The binder, an antibody Fv, covered a surface where acidic helices with a few exposed hydrophobic side chains met an arginine-bearing loop. That surface belonged to a transposase-associated domain-containing protein from Lamiales, and the sequence used may be just one domain of it.

Target: MDKSWMCLADRRLPEYEDGVKNFLDFAYYSKQGSDKIRCPCKKCNNVCLRSRDNVEADLLEYGILQSYITWMLHGEEIDDSSNEKLDSDPLDGNDEGDE

Starting design: VH: EVKLEESGGGLVQPGGSMKLSCVASGFTFSDYYMNWVRQSPEKGLDWVAEILTDSDSSVTHYAESVKGRFTISRDDSKNSVYLQMNNLRPEDTGIYYCTPETLSEDYWGQGTLVTVSA VL: DVVMTQTPLSLPVSLGDQASISCRSSQSLLSRFAPYRRHWFLQKPGQSPKLLIYKASSLASGVPERFSGSGSGTDFTLKISRVEAEDLGVYFCSQTSSGTWTFGGGTKLEIK

In silico complex, binder last:
Amino acid sequence: MDKSWMCLADRRLPEYEDGVKNFLDFAYYSKQGSDKIRCPCKKCNNVCLRSRDNVEADLLEYGILQSYITWMLHGEEIDDSSNEKLDSDPLDGNDEGDE
Amino acid sequence: EVKLEESGGGLVQPGGSMKLSCVASGFTFSDYYMNWVRQSPEKGLDWVAEILTDSDSSVTHYAESVKGRFTISRDDSKNSVYLQMNNLRPEDTGIYYCTPETLSEDYWGQGTLVTVSA
Amino acid sequence: DVVMTQTPLSLPVSLGDQASISCRSSQSLLSRFAPYRRHWFLQKPGQSPKLLIYKASSLASGVPERFSGSGSGTDFTLKISRVEAEDLGVYFCSQTSSGTWTFGGGTKLEIK
């Protein structure tokens, strides 16, 4: 997944705005927009739980954490770097902490 | 509480130079794009310049009317933004505000008056 | 170059009247995020501008419900359902984009 948009200094560029949309589509794949997720903006720092619209606004205003390169708290899996076997990890599509 | 204090304005002759300063408090200054906006009775509100965050502090933008004459800079360790104004013209007269770009809030100081007159 | 055309330039009212102020951008922001960059400000005599409406239609903190914002494309409108004395002053619309911030010319809301 291309995440080069996360480092853009100007968050009004189409590339950043498209990146925000792609993050939210990924994080909300199996969720409703009213469900709360951890907000990865620089202000919330993956601590605050917020709805889709609020996370969108926060990412536009404050910017995404540039160090948050693997979206593990939003369901992104880490491939085993040894890569000699496939482990089936459950996707965390049910983030119970959001409620 | 957010505070913005502009300073450095005054009377200057055409062709002169002046440096404005703005000191901010009450928010994480390094996370915000900073702008200078000026106001005169004849021209209303008129955006002057912006400087993006410190991860790429060389990224600046200027209104066409001030390009080549004005330079915006910031010092995040002092929570400050500056406007160096050179080759001033009478049309640069106005109250100069610094303000962060926000989407849901706004913060403005009292402004500092710049008068360019012979 | 984006030009914001704001009408009327002066709007005389009696207290309790409805008021409507229009703003037109010479360039539509077609991004789905364009509403986030459209604001309305009020400047009272002797004061700095203050945000009234952000995201085209959302009321800023402390702004009374008699204010509303609407619009799409190139046209947006500020309405006041019943003008009060504290509402008098100059109203500005604005729009931001990468590398520019554009204001309307202002509308003076004043007593008839």

Binder residues carry H: or L: for the heavy or light chain, numbered sequentially along each, and target residues have no prefix. At the start, CDR-L1 lay across E17, E56 and L60, CDR-H3 reached E61, and H:Y33, H:E50 and H:E101 gathered around R12. Nothing was measured in a lab, so every structure and outcome here was a computed prediction.

L:R37Y on the target was a probable improvement, and a large one. The CDR-L1 arginine had formed a salt bridge with E17 while lying against R12. Tyrosine stayed against R12 and hydrogen-bonded to E17, while L:R32 gained contact with E17 and L:F33 with V20. Removing a positive charge beside R12 may have outweighed the lost salt bridge. This candidate became the parent sequence.

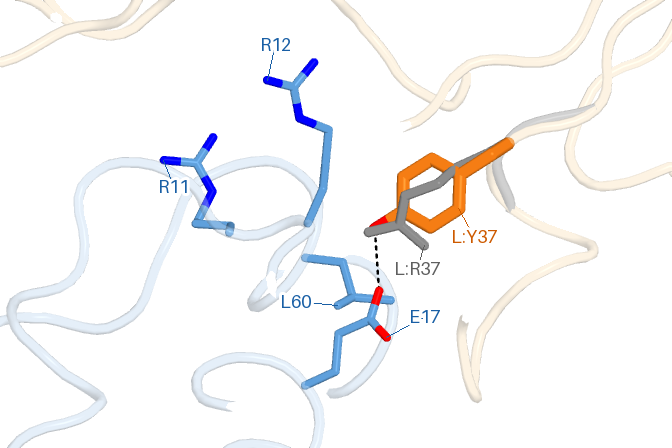
L:R37Y near R12 and E17, with the old side chain in gray, the new one in orange and target residues in blue. The close-ups each come from a single predicted structure, whose polar contacts are dashed; the text goes by what most predictions agree on, which may be fewer bonds.

Summed up briefly, the prediction for H:S104Y/L:T96D was much worse. H:S104 in CDR-H3 had hydrogen-bonded to E61, whereas L:T96 in CDR-L3 had no lasting contact. The candidate could not be placed reliably on the target, and neither substitution could be blamed separately.

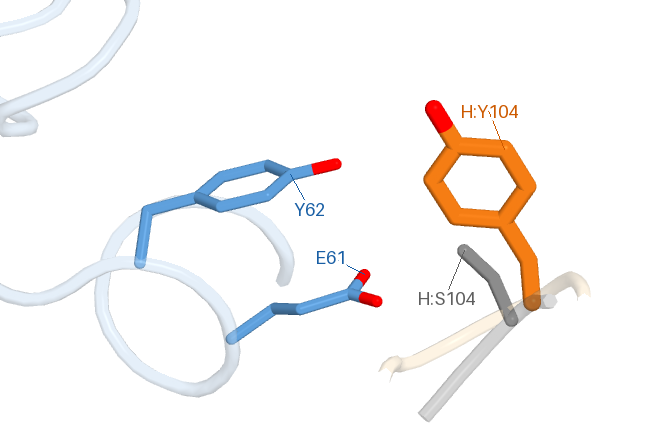
H:S104Y beside E61 and Y62, overlaid on the parent's pose.

According to the prediction, H:L103R/L:S97I bound far more weakly than the parent sequence. H:L103 had rested against L60 and E61, its backbone hydrogen-bonded to E61, while L:S97 only grazed R12. No dependable complex emerged. Arginine may have suited L60 poorly despite the neighboring acid, though the isoleucine could also have contributed.

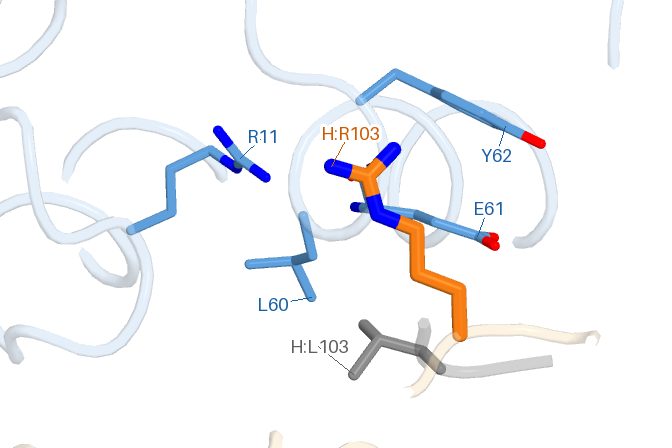
H:L103R with R11, L60, E61 and Y62.

Computed against the parent sequence, H:Y32I/H:L52I came out negative for binding. In CDR-H1, H:I32 lost the tyrosine's faint touch on Y62. In CDR-H2, H:I52 kept the leucine's contact with D10 and added A9. The backbone hydrogen bond between L:R32 and E17 also disappeared, but the contacts did not single out a cause.

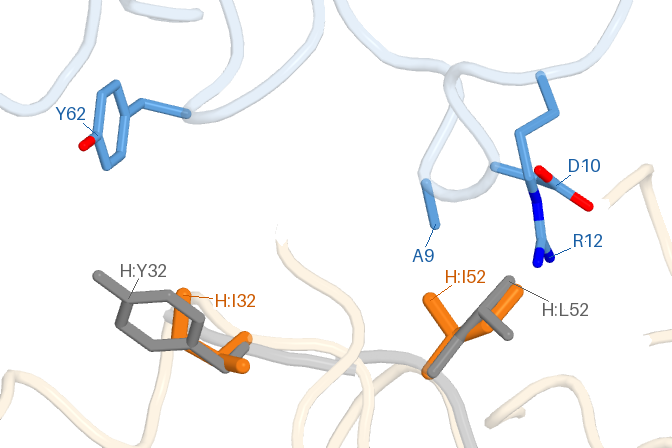
H:Y32I/H:L52I with A9, D10, R12 and Y62.

H:S104N/L:F33D likely disfavored complex formation, and strongly. The serine had bonded to E61, and the CDR-L1 phenylalanine had nestled among E17, V20, E56 and L60. The candidate had no convincing placement. Putting a carboxylate on a greasy patch flanked by glutamates was a plausible cause, although it was not tested alone.

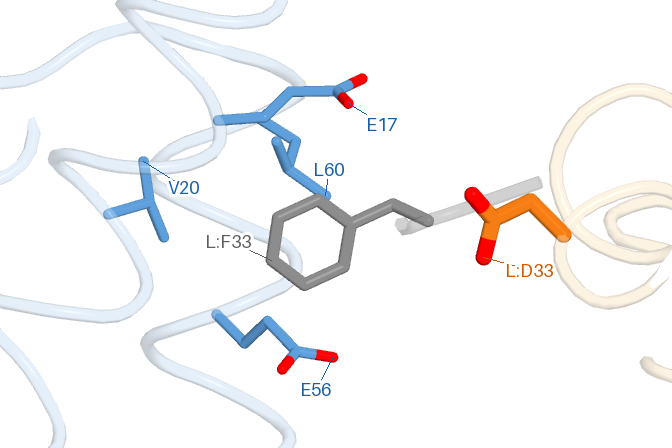
L:F33D among E17, V20, E56 and L60, overlaid on the parent's pose.

L:Y36K on the target was a probable impairment, and a severe one. This CDR-L1 tyrosine had hydrogen-bonded to E56 and covered E56, A57 and L60. With lysine, the binding geometry became uncertain, suggesting that a complementary charge could not replace the ring's broad contact.

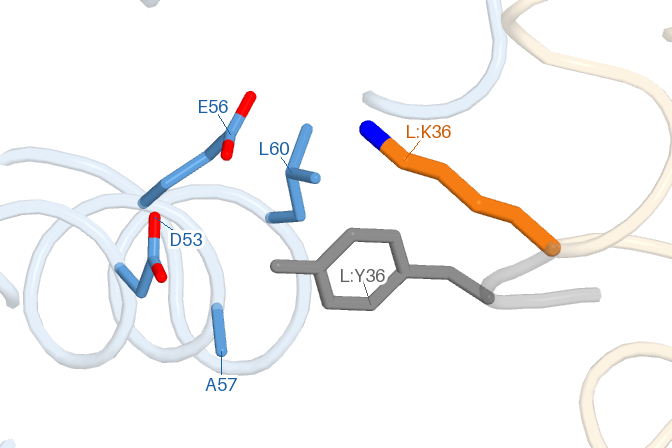
L:Y36K with D53, E56, A57 and L60.

The short verdict on H:L52V/L:F33W was a far worse prediction. The leucine had leaned on D10 and the phenylalanine on the patch around V20 and L60, and their replacements yielded no trustworthy structure. Tryptophan may have been too large, valine too short, or both.

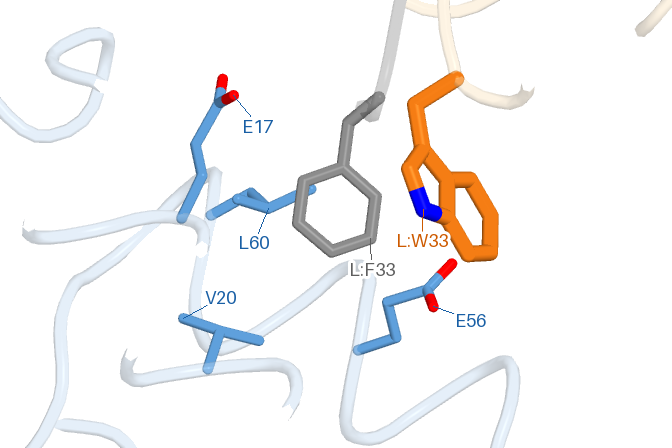
L:F33W superimposed on the parent's pose, with E17, V20, E56 and L60.

The H:T102P candidate was predicted to bind much less well than the parent sequence. The threonine had only brushed E61, so lost contact hardly explained why no clear binding mode remained. Proline may have distorted the CDR-H3 backbone between H:E101 and H:L103, both of which engaged the target.

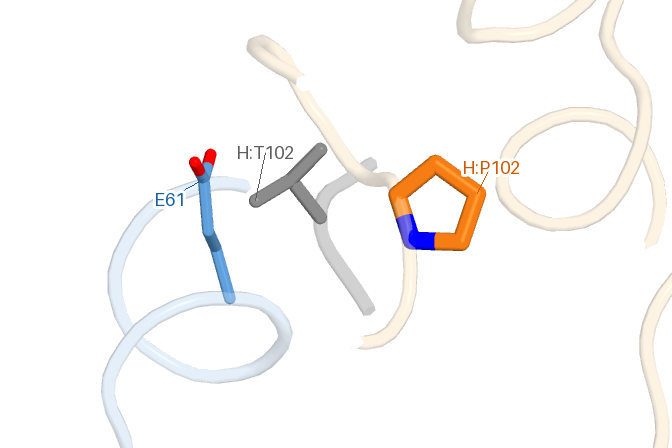
H:T102P next to E61.

For L:S31N/L:F33N, the computed outcome was strongly negative for binding. L:S31 had hydrogen-bonded to E17, close to the ring of L:F33, and the asparagines could not be positioned with confidence. Lost hydrophobic packing was a reasonable suspect, but so was disturbance of the serine's bond.

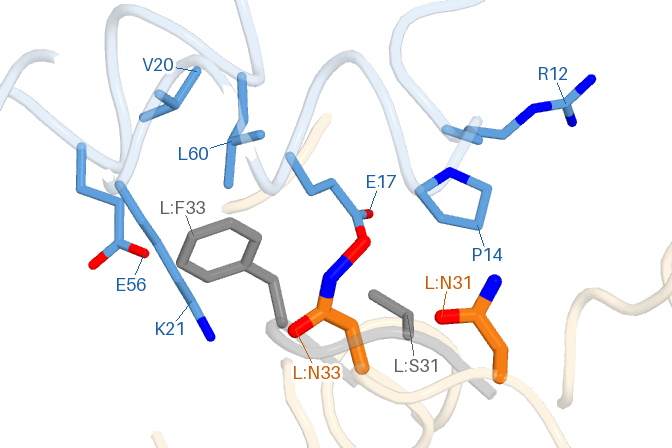
L:S31N/L:F33N with nearby residues including E17, V20, E56 and L60.

H:E50Y likely worked heavily against complex formation. The CDR-H2 glutamate had formed a salt bridge with R12, and with tyrosine there the Fv found no settled orientation. The missing charge, the added bulk or both probably spoiled the fit around that arginine.

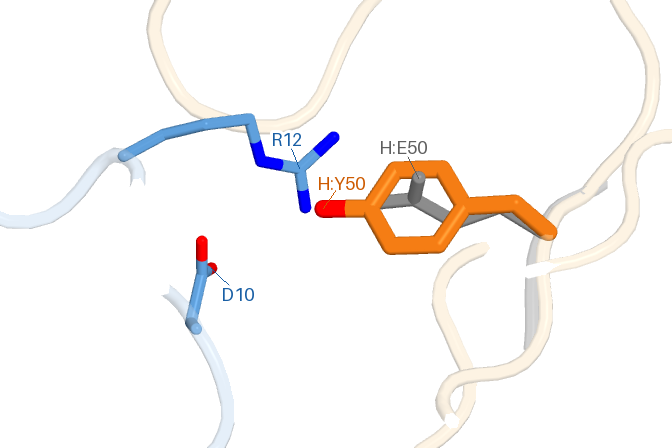
H:E50Y near D10 and R12, laid over the parent's pose.

H:E101A/L:S98G amounted to a probable major impairment. The CDR-H3 glutamate's salt bridge with R12 and the CDR-L3 serine's hydrogen bond to D10 both vanished, and neither smaller residue kept a stable contact. L:R32 also let go of E17. Stripping polar partners from the target loop probably caused the drop, in unknown shares.

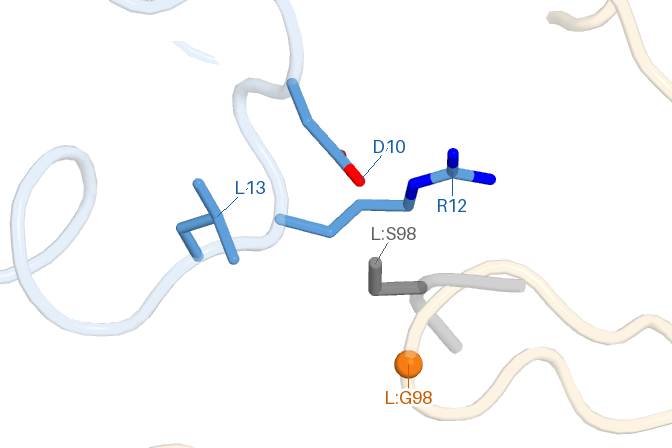
L:S98G with D10, R12 and L13.

In a word, the forecast for H:Y33F/H:L52I was worse. The CDR-H1 tyrosine had hydrogen-bonded to the backbone of A9 and R11. Phenylalanine lay against A9, D10 and R12 but lacked the hydroxyl for those bonds. H:I52 again added A9, and a backbone hydrogen bond appeared between L:S97 and R12 as the one between L:R32 and E17 went. The hydroxyl may have mattered, but H:L52I had also featured in an earlier setback.

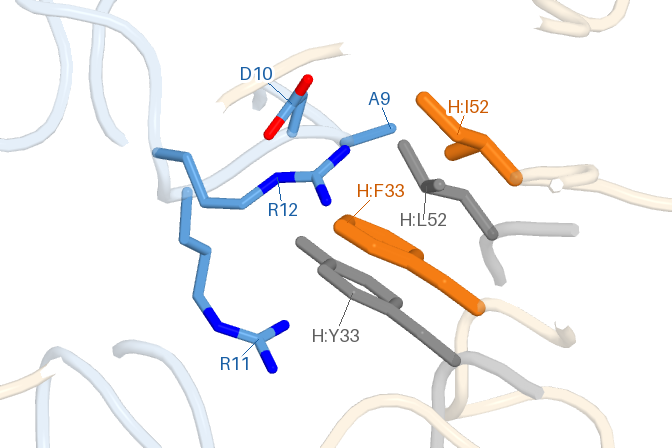
H:Y33F/H:L52I along A9, D10, R11 and R12.

By the prediction, H:S104P bound far worse than the parent sequence. Proline removed the hydroxyl that had bonded to E61, and no credible complex resulted. Every replacement tried here fared badly, consistent with a need for a small polar residue, but only proline was tried alone, and it also constrains the backbone.

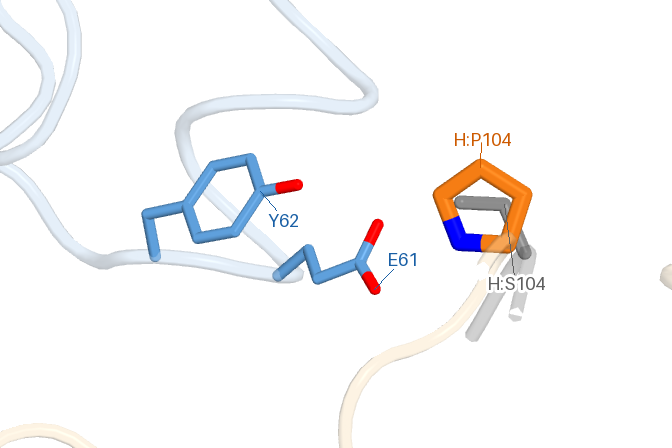
H:S104P with E61 and Y62, superimposed on the parent's pose.

Computed against the parent sequence, H:D31Y/H:Y32F came out positive for binding. The CDR-H1 aspartate had made no consistent contact, whereas H:Y31 lay against K42, K43 and Y62. H:F32 settled against Y62, which the tyrosine had merely skimmed. Aromatic rings pack well with lysine chains and other rings, and the wider footprint apparently outweighed the loss of the hydrogen bond from L:Y37 to E17. Both substitutions entered the parent sequence.

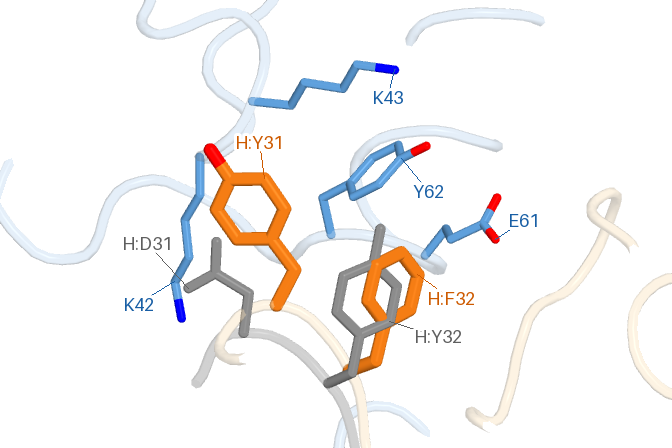
H:D31Y/H:Y32F with K42, K43, E61 and Y62.

H:L52F likely hindered complex formation a great deal. Leucine had sat against D10, and phenylalanine left the complex poorly defined. The rigid ring may not have fitted so close to the target loop.

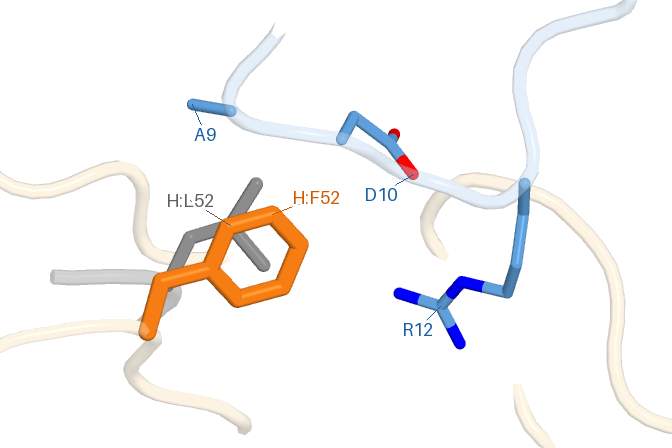
H:L52F beside A9, D10 and R12.

H:L52V/L:S31Y on the target was a probable steep loss. It altered both the leucine touching D10 and the serine bonded to E17. With no reliable arrangement of the chains, this candidate alone could not show which mattered.

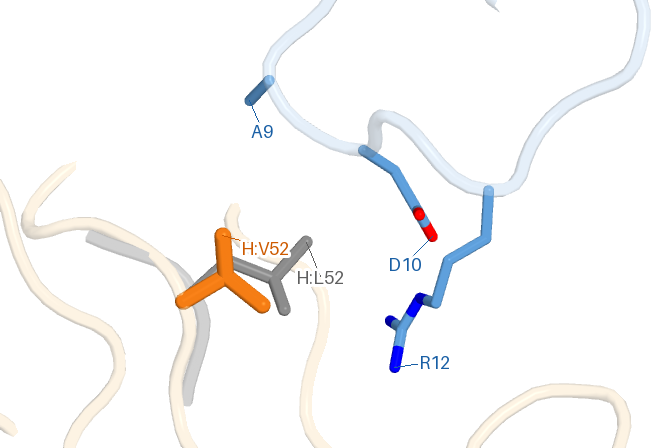
H:L52V near A9, D10 and R12, overlaid on the parent's pose.

Put briefly, L:S31Y alone was predicted to be much worse. Replacing the small hydrogen-bonding partner of E17 sufficed to leave the binding mode unresolved, perhaps through crowding. It could therefore have accounted for the preceding result, leaving the effect of H:L52V unknown.

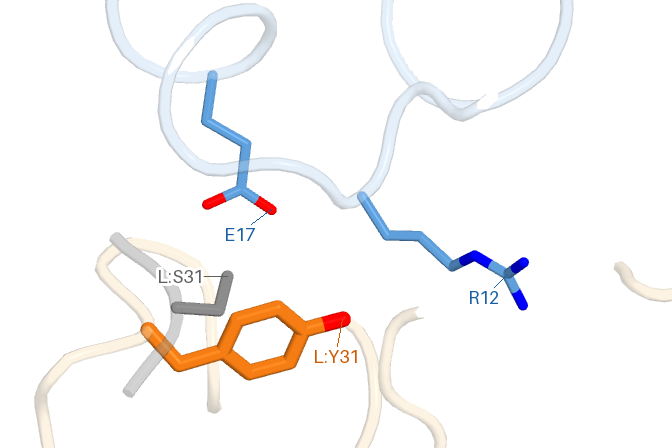
L:S31Y with R12 and E17.

According to the prediction, H:T53D/L:T96I bound better than the parent sequence. H:T53 in CDR-H2 had scarcely reached A9, whereas aspartate formed salt bridges with R11 and K42. L:I96 made a glancing contact with R12 that threonine had lacked, and H:L52 gained A9. Charge pairing seemed the likelier explanation, though the substitutions were not separated. Both were kept.

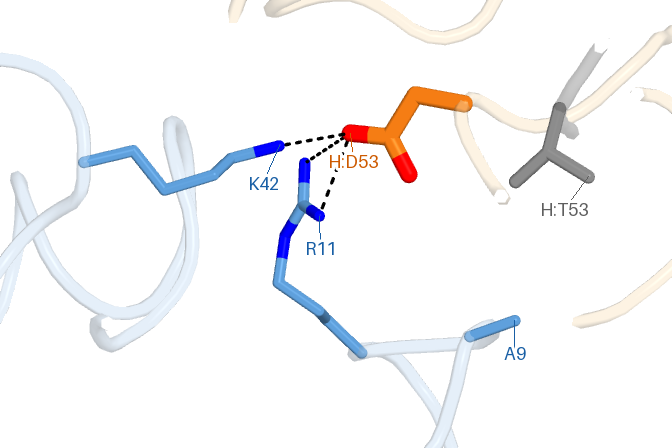
H:T53D with A9, R11 and K42.

The best design overall carried H:D31Y/H:Y32F/H:T53D/L:R37Y/L:T96I. Its interface was modelled with confidence, and it was predicted to bind far better than the starting design.

Final design: VH: EVKLEESGGGLVQPGGSMKLSCVASGFTFSYFYMNWVRQSPEKGLDWVAEILDDSDSSVTHYAESVKGRFTISRDDSKNSVYLQMNNLRPEDTGIYYCTPETLSEDYWGQGTLVTVSA VL: DVVMTQTPLSLPVSLGDQASISCRSSQSLLSRFAPYYRHWFLQKPGQSPKLLIYKASSLASGVPERFSGSGSGTDFTLKISRVEAEDLGVYFCSQISSGTWTFGGGTKLEIK

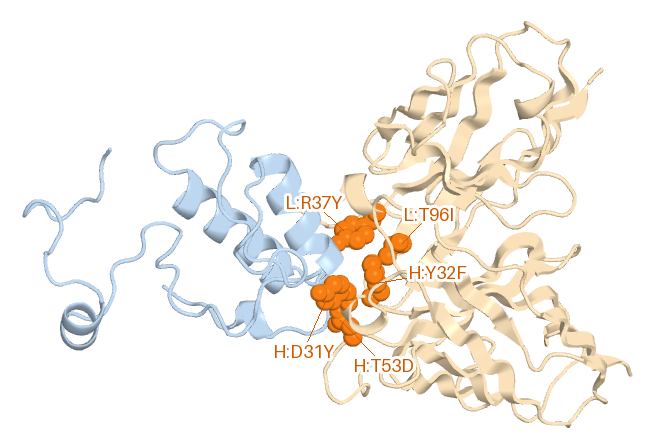
The whole final complex, with the target in pale blue, the binder in pale orange and side chains that differ from the start as orange spheres.

At the target's basic loop, the predictions favored acidic partners, with H:E50 and H:E101 at R12 and H:D53 reaching R11 and K42. Beside R12 they strongly preferred a neutral tyrosine at L:37 to arginine, the only gain traced to a single substitution. The best design also retained the hydroxyls of H:Y33 and L:S98 for the loop's backbone and D10, and leucine at H:52.

On the helices, the predictions favored hydrophobic and aromatic coverage despite the many acids, with L:F33, L:Y36 and H:L103 around L60, and the H:Y31 and H:F32 pair at Y62. Serine remained the preferred residue at L:31, facing E17, and at H:104, although the latter's bond to E61 was absent from the final model. The predictions argued against lysine at L:36, large rings at L:31, H:50 or H:52, and proline at H:102 or H:104. On the weaker evidence of paired substitutions, they also discouraged replacing L:F33 or putting a charge at H:103.